Q: The target is a HicB-like antitoxin domain-containing protein from Synergistota.

Target sequence: MNKCKDTAIYPAIFSYADDGITITFPDLPGCISSAHSDDEALYMARDALGCWLAANETSGNSLPAPSAPQNIKCSKNQAVFIIDVWLPLYREERLSGSVKKNVTIPIWLNAAAEKAGLNFSKILQAGLKASLRIQ

Starting minibinder: GAEELKKMNESLGQQMREIMSQGGGGSVLAKLEALRQLILSYIAVVQAMLEAATDPEDRELIEDYLIDIKVKLFRVERRQERMRQ

The two are predicted to dock like this:
Amino acid sequence: MNKCKDTAIYPAIFSYADDGITITFPDLPGCISSAHSDDEALYMARDALGCWLAANETSGNSLPAPSAPQNIKCSKNQAVFIIDVWLPLYREERLSGSVKKNVTIPIWLNAAAEKAGLNFSKILQAGLKASLRIQ
Amino acid sequence: GAEELKKMNESLGQQMREIMSQGGGGSVLAKLEALRQLILSYIAVVQAMLEAATDPEDRELIEDYLIDIKVKLFRVERRQERMRQ
């Protein structure tokens, strides 16, 4: 594997049900998500992939090779979508004009987040953007 | 040890993928609840392992993994909340 590639591409399977969509990645066990619609599903798939890959890098595990999308078998209610992520978005990134915020979180949550390799600032910003309905 | 936890985690990930990748008319909320129950069952097993472990290095590895699984549970419960909106 090359050093820190900036772009990663993996196929996702969208499984459609009456109340929404579930999202899985054939090559990445445990990389899962869900959504209400196709528009949301694309966003959620990219987010799940980025988070999974960033956590995997922090843990030092090797990356599975992506499957060729044409070789993935789907049922009638499933479709394959190629998902790309720009990994620096899920690592630390530089932004001009930032402010510091002091927050309090449960001790177990802090320990878990640090172990998962989560970027607190990025997650806070994503949560704020989602709450404000900004992408 | 570490090898046992690695095998458990691989099994958990595979089962999570299997639950979520089921085709057909299964409800997303039903799949998320099945996923939640699966994760809770792993938490119970790992907690029992921690209570039985005496070696400090083993206990640290088990505690770390327990945190990892609890993070998975948190994410599933958040997804359930989002889907109910």

A: All structures and binding outcomes here are predicted, not measured.

Q: What does V28M do to the binder?

A: Val28, on helix 2, nestles against target Asp19, Gly20, Ile21 and Thr22, with a backbone hydrogen bond to Asp19. Methionine is predicted to impair binding severely, and the binder can no longer be placed reliably. The longer side chain probably overfills a space suited to valine. The starting design remains the parent.

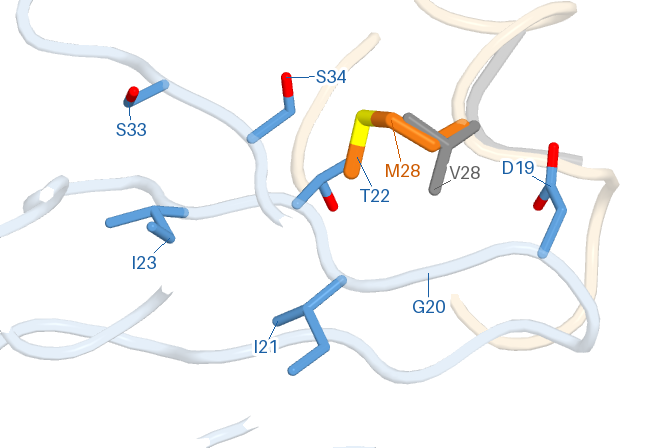
V28M is overlaid on the parent's pose near target Asp19 to Thr22, with the old side chain gray, the new one orange and target residues blue. The close-ups each come from a single predicted structure, whose polar contacts are dashed; the description keeps to bonds found in a majority of the models.

Q: What about R17F, on helix 1?

A: Arg17 lies against target Pro26 and Pro29 and hydrogen-bonds to the Pro26 backbone. The substitution is predicted to improve binding. Phe17 gives up that bond but keeps both prolines and adds target Thr24 and Phe25. A flat ring likely suits this largely nonpolar patch better than a charged chain. This design becomes the parent.

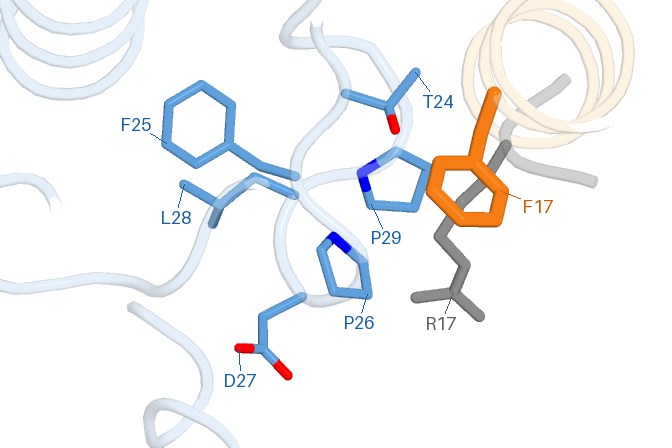
R17F is shown with target Thr24, Phe25, Pro26 and Pro29.

Q: And V28R+R79G?

A: Val28 sits against target Asp19 to Thr22, while Arg79, on helix 3, hydrogen-bonds to target Ser33. The pair is predicted to impair binding, so the parent stays. Arg28 loses target Ile21 and reaches Ser34 and Ala35, and Gly79 has no stable contact. The binder shifts, moving its Met83 from target Ala35 and His36 to Asp19. Crowding at 28, the missing side chain at 79, or both could be responsible.

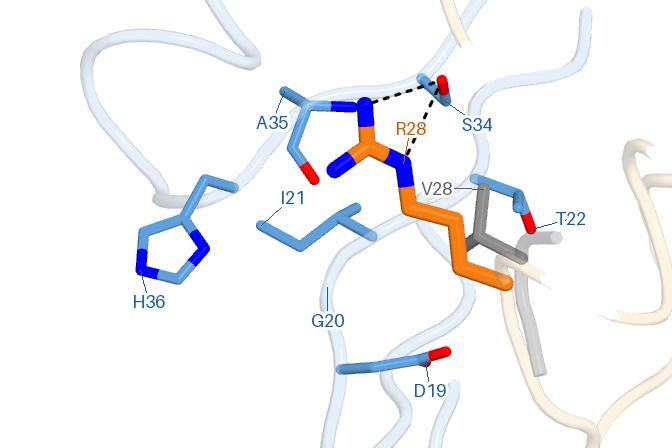
V28R appears among target Asp19 to Thr22 and Ser34 to His36.

Q: How does L35F+R75I fare?

A: Leu35, on helix 2, rests on target Ile32, and Arg75, on helix 3, has no lasting target contact. This design is predicted to impair binding greatly and is dropped. Neither new residue holds on to the target, though binder Met16 now meets Ile32. Phenylalanine may fit poorly where leucine sat, but its effect cannot be separated from that of R75I.

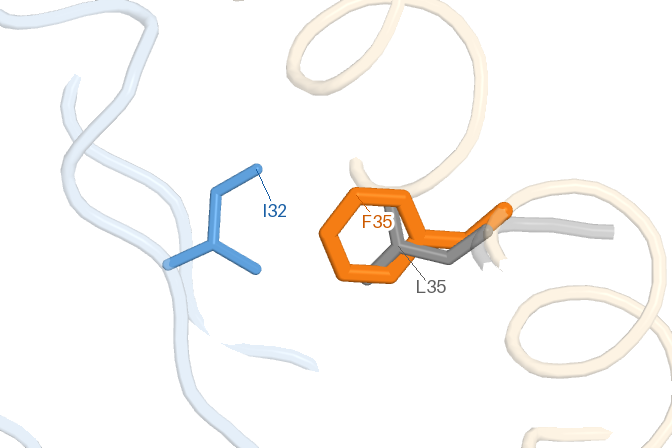
L35F is shown beside target Ile32.

Q: What happens with K70Y?

A: Lys70, on helix 3, has no consistent target partner in this parent. Predicted binding is essentially unchanged, and the parent stays. Tyr70 finds no partner either, which probably explains the indifference.

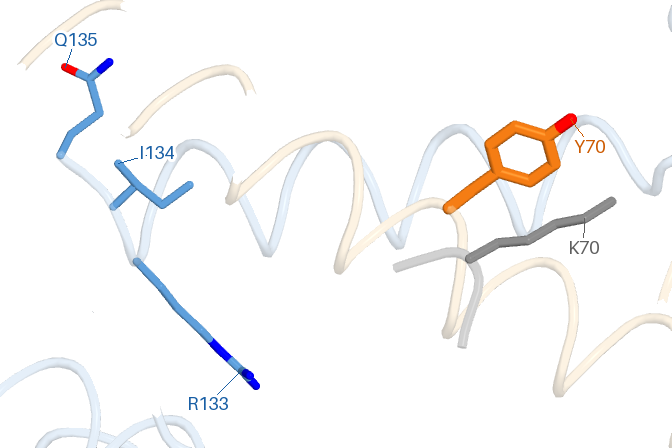
K70Y is shown near target Arg133, Ile134 and Gln135.

Q: And L32N+F74S?

A: Leu32, on helix 2, grazes target Ser34, while Phe74, on helix 3, makes no stable contact. The pair is predicted to leave binding about the same and is not kept. Asn32 and Ser74 are just as peripheral. Binder Met16 picks up target Ile32, and binder Arg82 bonds to the Ser34 backbone, without evident benefit.

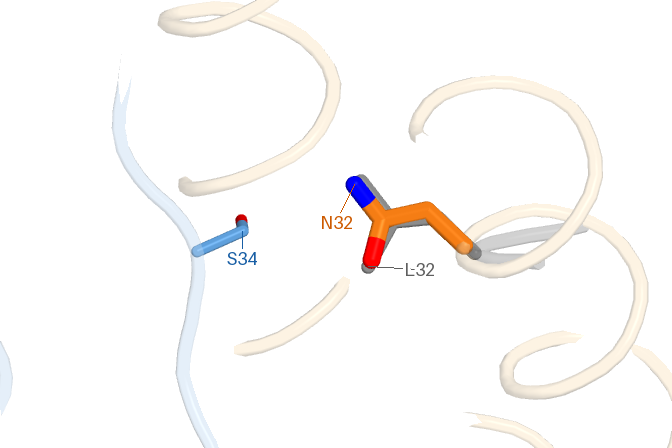
L32N appears next to target Ser34.

Q: What does M20I+F74Y do?

A: Met20, on helix 1, lies on target Thr22 and Ile32, with a backbone hydrogen bond to Thr22, and Phe74 is unengaged. Together the substitutions are predicted to impair binding sharply, so the parent stands. Ile20 keeps those contacts and adds target Thr24, while Tyr74 stays unengaged, so the contacts do not explain the loss. Branched isoleucine might fit less comfortably than flexible methionine, but neither change is isolated.

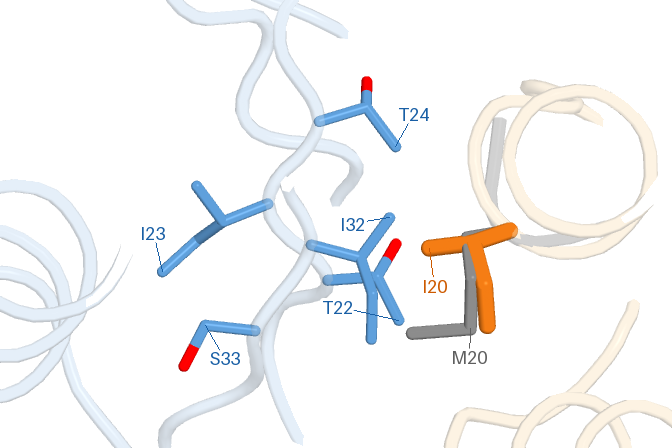
M20I is shown with target Thr22, Thr24 and Ile32.

Q: How about F17W+K31N?

A: Phe17 covers target Thr24, Phe25, Pro26 and Pro29, and Lys31, on helix 2, brushes target Ser15 and Thr22. The design is predicted to impair binding and is set aside. Trp17 covers the same patch, while Asn31 loses touch. Binder Arg79 gains a salt bridge to target Glu40, but binder Met20 loses its bond to Thr22, and binder Ser21 lets go of target Thr24 and Gln78. The larger ring may displace helix 1, though K31N could also contribute.

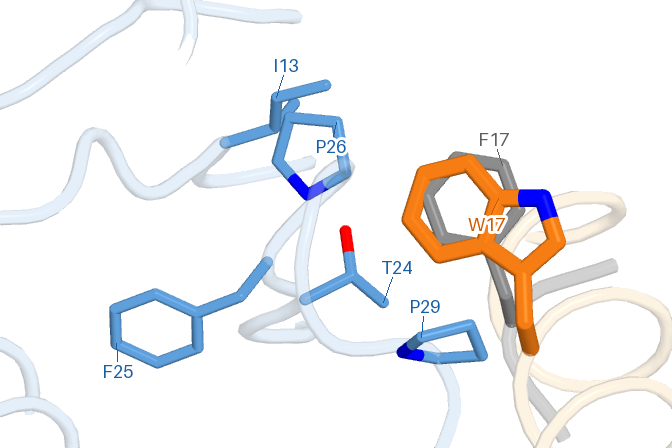
F17W is shown against target Thr24, Phe25, Pro26 and Pro29.

Q: What comes of S21H+M83Q?

A: Ser21, on helix 1, touches target Thr24 and has a backbone hydrogen bond to Gln78. Met83, on helix 3, leans on target Ala35 and His36. Little change in binding is predicted, and the parent stays. His21 keeps the Gln78 bond and meets target Ile13, while Gln83 stays against His36 and hydrogen-bonds with it and target Asp19. Elsewhere, binder Met16, Ile67 and Arg79 gain target Ile32, Lys129 and Glu40, respectively. The gains may merely offset the packing lost at Thr24 and Ala35.

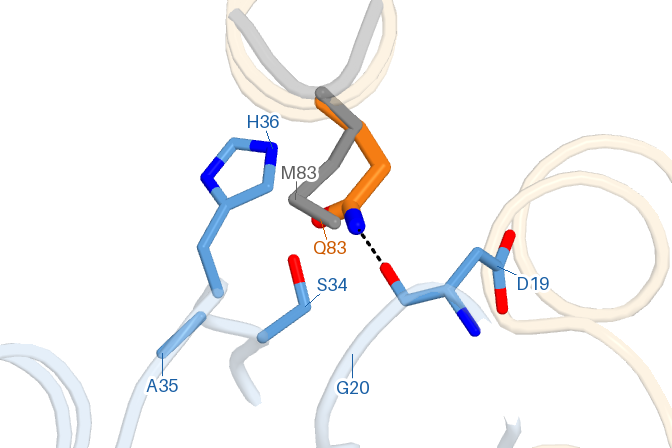
M83Q appears with target Asp19, Ala35 and His36.

Q: And S21Y+R79M?

A: Ser21 again contacts target Thr24 and Gln78, and Arg79 hydrogen-bonds to target Ser33. This combination is predicted to improve binding and becomes the parent. Tyr21 lies against target Ile13 and Gln78, makes backbone hydrogen bonds to Ser15 and Gln78, and bonds to the backbone of Lys73. Met79 settles on target Ile32 and Ser33. Tyrosine offers a broad ring with a polar tip, and methionine adds nonpolar packing, so either could account for the gain.

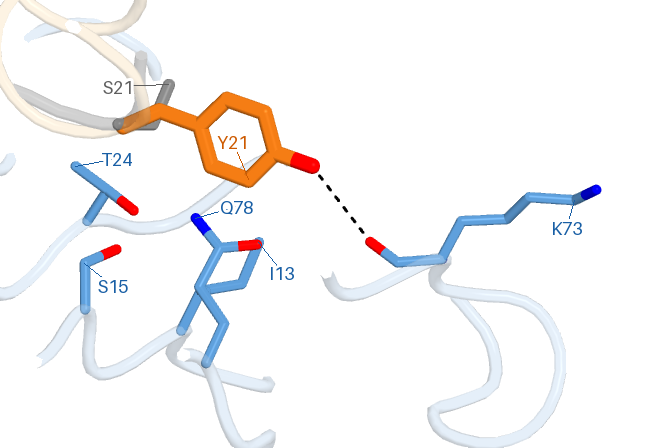
S21Y is shown among target Ile13, Ser15, Lys73 and Gln78.

Q: What is the effect of G13S+L29N?

A: Gly13, on helix 1, skims target Pro29 and Gly30, and Leu29, on helix 2, bonds through its backbone to target Asp19. Binding is predicted to hold level, and neither substitution is kept. Ser13 rests on Pro29, and Asn29 adds a side-chain bond to Asp19. Binder Met83 gains a bond to target His36, but binder Leu35 loses target Ile32. The new hydrogen bonds may gain little over bonds to water.

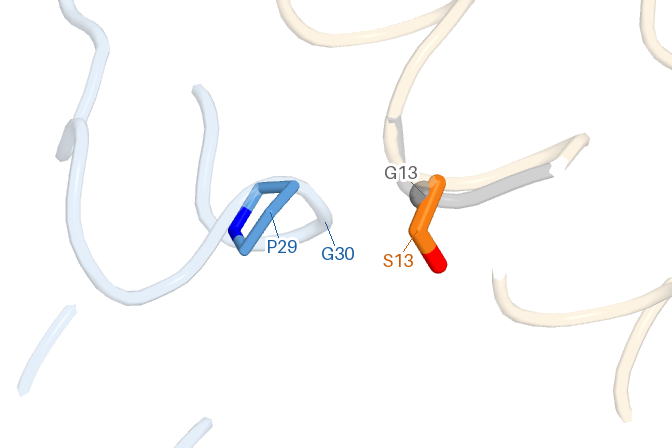
G13S is shown beside target Pro29 and Gly30.

Q: What about M79T+M83N?

A: Met79 covers target Ile32 and Ser33, and Met83 continues along Ser34, Ala35 and His36. Replacing both is predicted to impair binding strongly, so the methionines stay. Thr79 only grazes Ser34, and Asn83 keeps just His36, to which it hydrogen-bonds. Binder Leu35 also loses Ile32, although binder Arg82 gains a salt bridge to target Glu40. The shorter, polar pair probably cannot cover this strand, though each one's share is unclear.

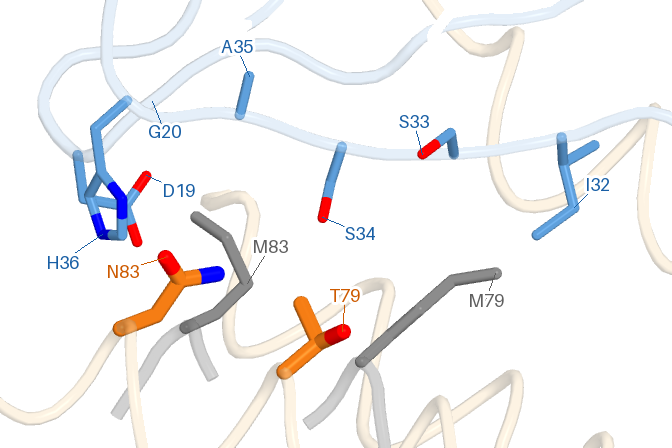
M79T+M83N is shown along target Ile32 to His36.

Q: How does G26I+K70Y turn out?

A: Gly26, in the loop before helix 2, lightly touches target Ala17, and in this parent Lys70 rests on target Ile134. The pair is predicted to improve binding and is carried forward. Ile26 still only brushes Ala17, and Tyr70 has no stable contact. However, binder Ser27 now hydrogen-bonds to target Asp19, and binder Lys31 lies against and bonds to target Thr22. Replacing glycine may steady the loop. That fits the earlier neutral result for K70Y alone, but the parent differed, so the credit remains uncertain.

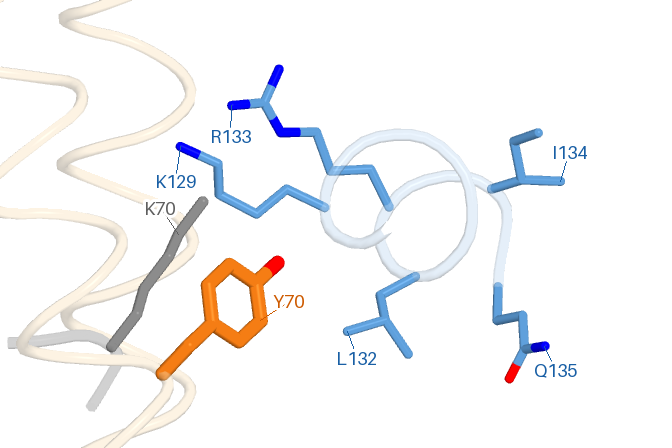
K70Y appears near target Lys129, Arg133 and Ile134.

Q: What does D64A do?

A: Asp64, on helix 3, forms a salt bridge with target Lys122. Alanine is predicted to make little difference to binding, and the parent stays. That bridge disappears, as does the one from binder Glu60 to Lys122, suggesting that these charge pairs contribute little.

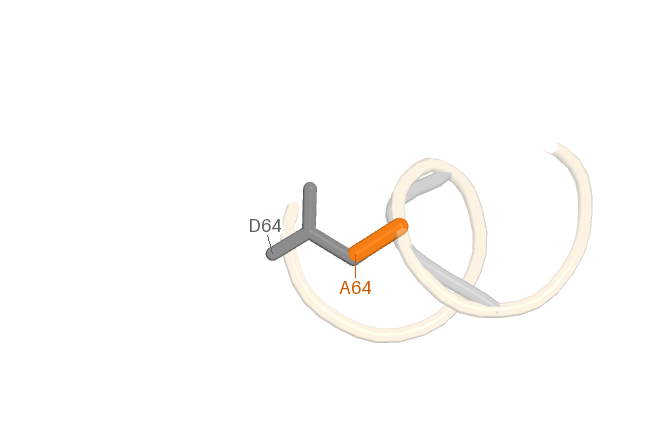
D64A is shown with the parent overlaid on the new pose and no target residue close enough to draw.

Q: And L29F+Q47N?

A: Leu29 has its backbone bond to target Asp19, while Gln47, also on helix 2, has no regular partner. Predicted binding is much the same, so neither change is adopted. Phe29 keeps the bond and leans on Asp19, and Asn47 remains unengaged. Position 29 seems to work mainly through its backbone, as it does with asparagine.

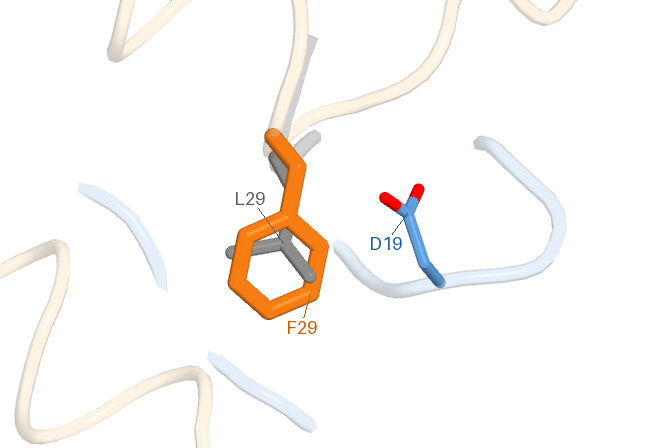
L29F is shown next to target Asp19.

Q: What happens with L66Y?

A: Leu66, on helix 3, makes no persistent target contact. Tyrosine is predicted to be neutral for binding and is not kept. It finds no partner, and the bridge from binder Glu60 to target Lys122 is lost, again at no apparent cost.

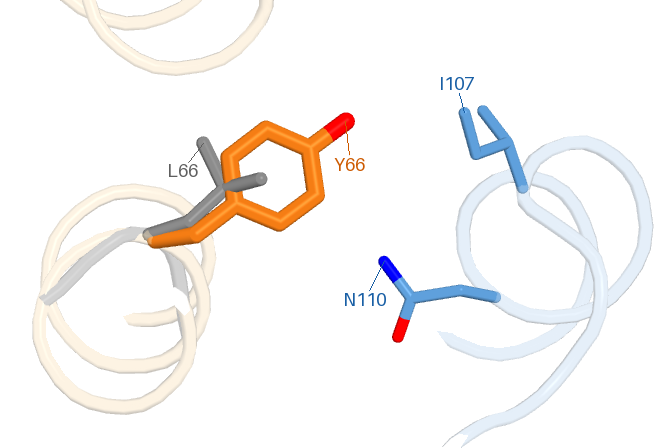
L66Y appears near target Ile107 and Asn110, with the parent overlaid on the new pose.

Q: And L66V?

A: Starting from the same unengaged leucine, binding is predicted to stay about level, and the parent is retained. Val66 also has no stable contact, so side-chain size here probably matters little to the interface.

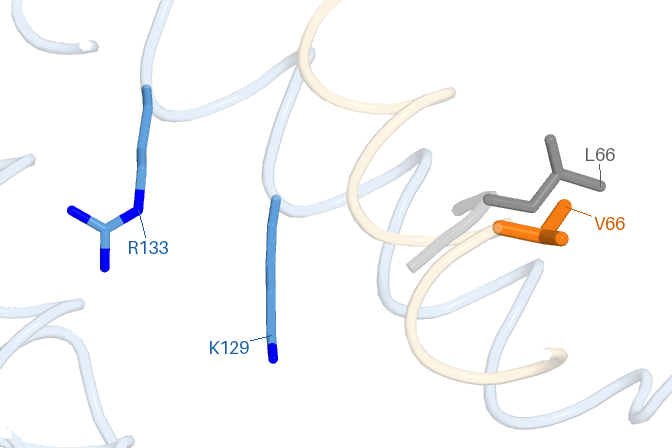
L66V is shown near target Lys129 and Arg133.

Q: How about L32V?

A: Leu32 only skims target Ser34. No appreciable change in binding is predicted, and the parent stays. Val32 loses that touch, binder Met79 moves from target Ile32 toward Ser34, and binder Glu60 loses target Lys122. As with asparagine, position 32 appears peripheral.

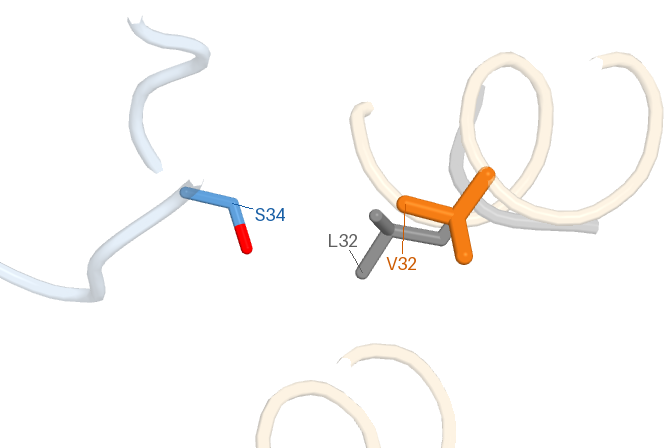
L32V is shown beside target Ser34.

Q: Which design ranks best overall?

A: The one carrying R17F+S21Y+G26I+K70Y+R79M, a set predicted to improve binding greatly over the start.

Its sequence is: GAEELKKMNESLGQQMFEIMYQGGGISVLAKLEALRQLILSYIAVVQAMLEAATDPEDRELIEDYLIDIYVKLFRVERMQERMRQ

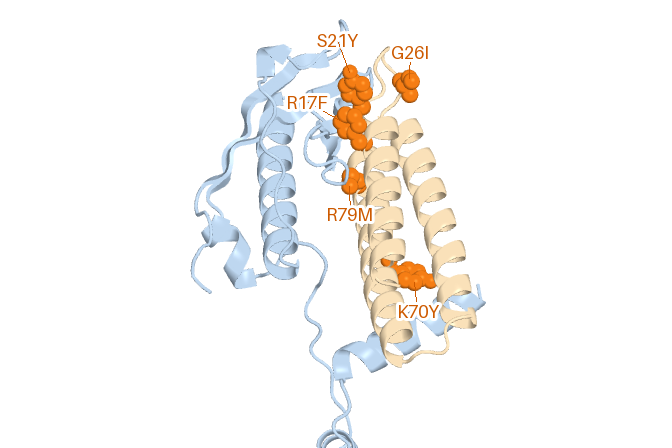
The whole final complex is shown with the target pale blue, the binder pale orange and the side chains that differ from the start as orange spheres.

Q: What does this target want from a binder?

A: The predictions favor well-fitted, mostly nonpolar packing on its strands and neighboring loops, supported by backbone hydrogen bonds. On helix 1, that means phenylalanine at 17 over target Thr24 to Pro29, methionine at 20 on Thr22 and Ile32, and tyrosine at 21 by Ile13 and Gln78. On helix 2, they favor compact valine at 28 against target Asp19 to Thr22 and leucine at 35 on Ile32, with isoleucine at 26 in the preceding loop. On helix 3, long, flexible methionines at 79 and 83 cover target Ile32 to His36. Apart from 17 and 28, these preferences rest on paired substitutions and are less certain.

The predictions argue against long side chains at 28 and a short, polar pair at 79 and 83, and more tentatively against tryptophan at 17, isoleucine at 20 and phenylalanine at 35. Binder positions 13, 29, 32, 47, 64 and 66 tolerate the substitutions tried, and salt bridges to target Lys122 appear dispensable.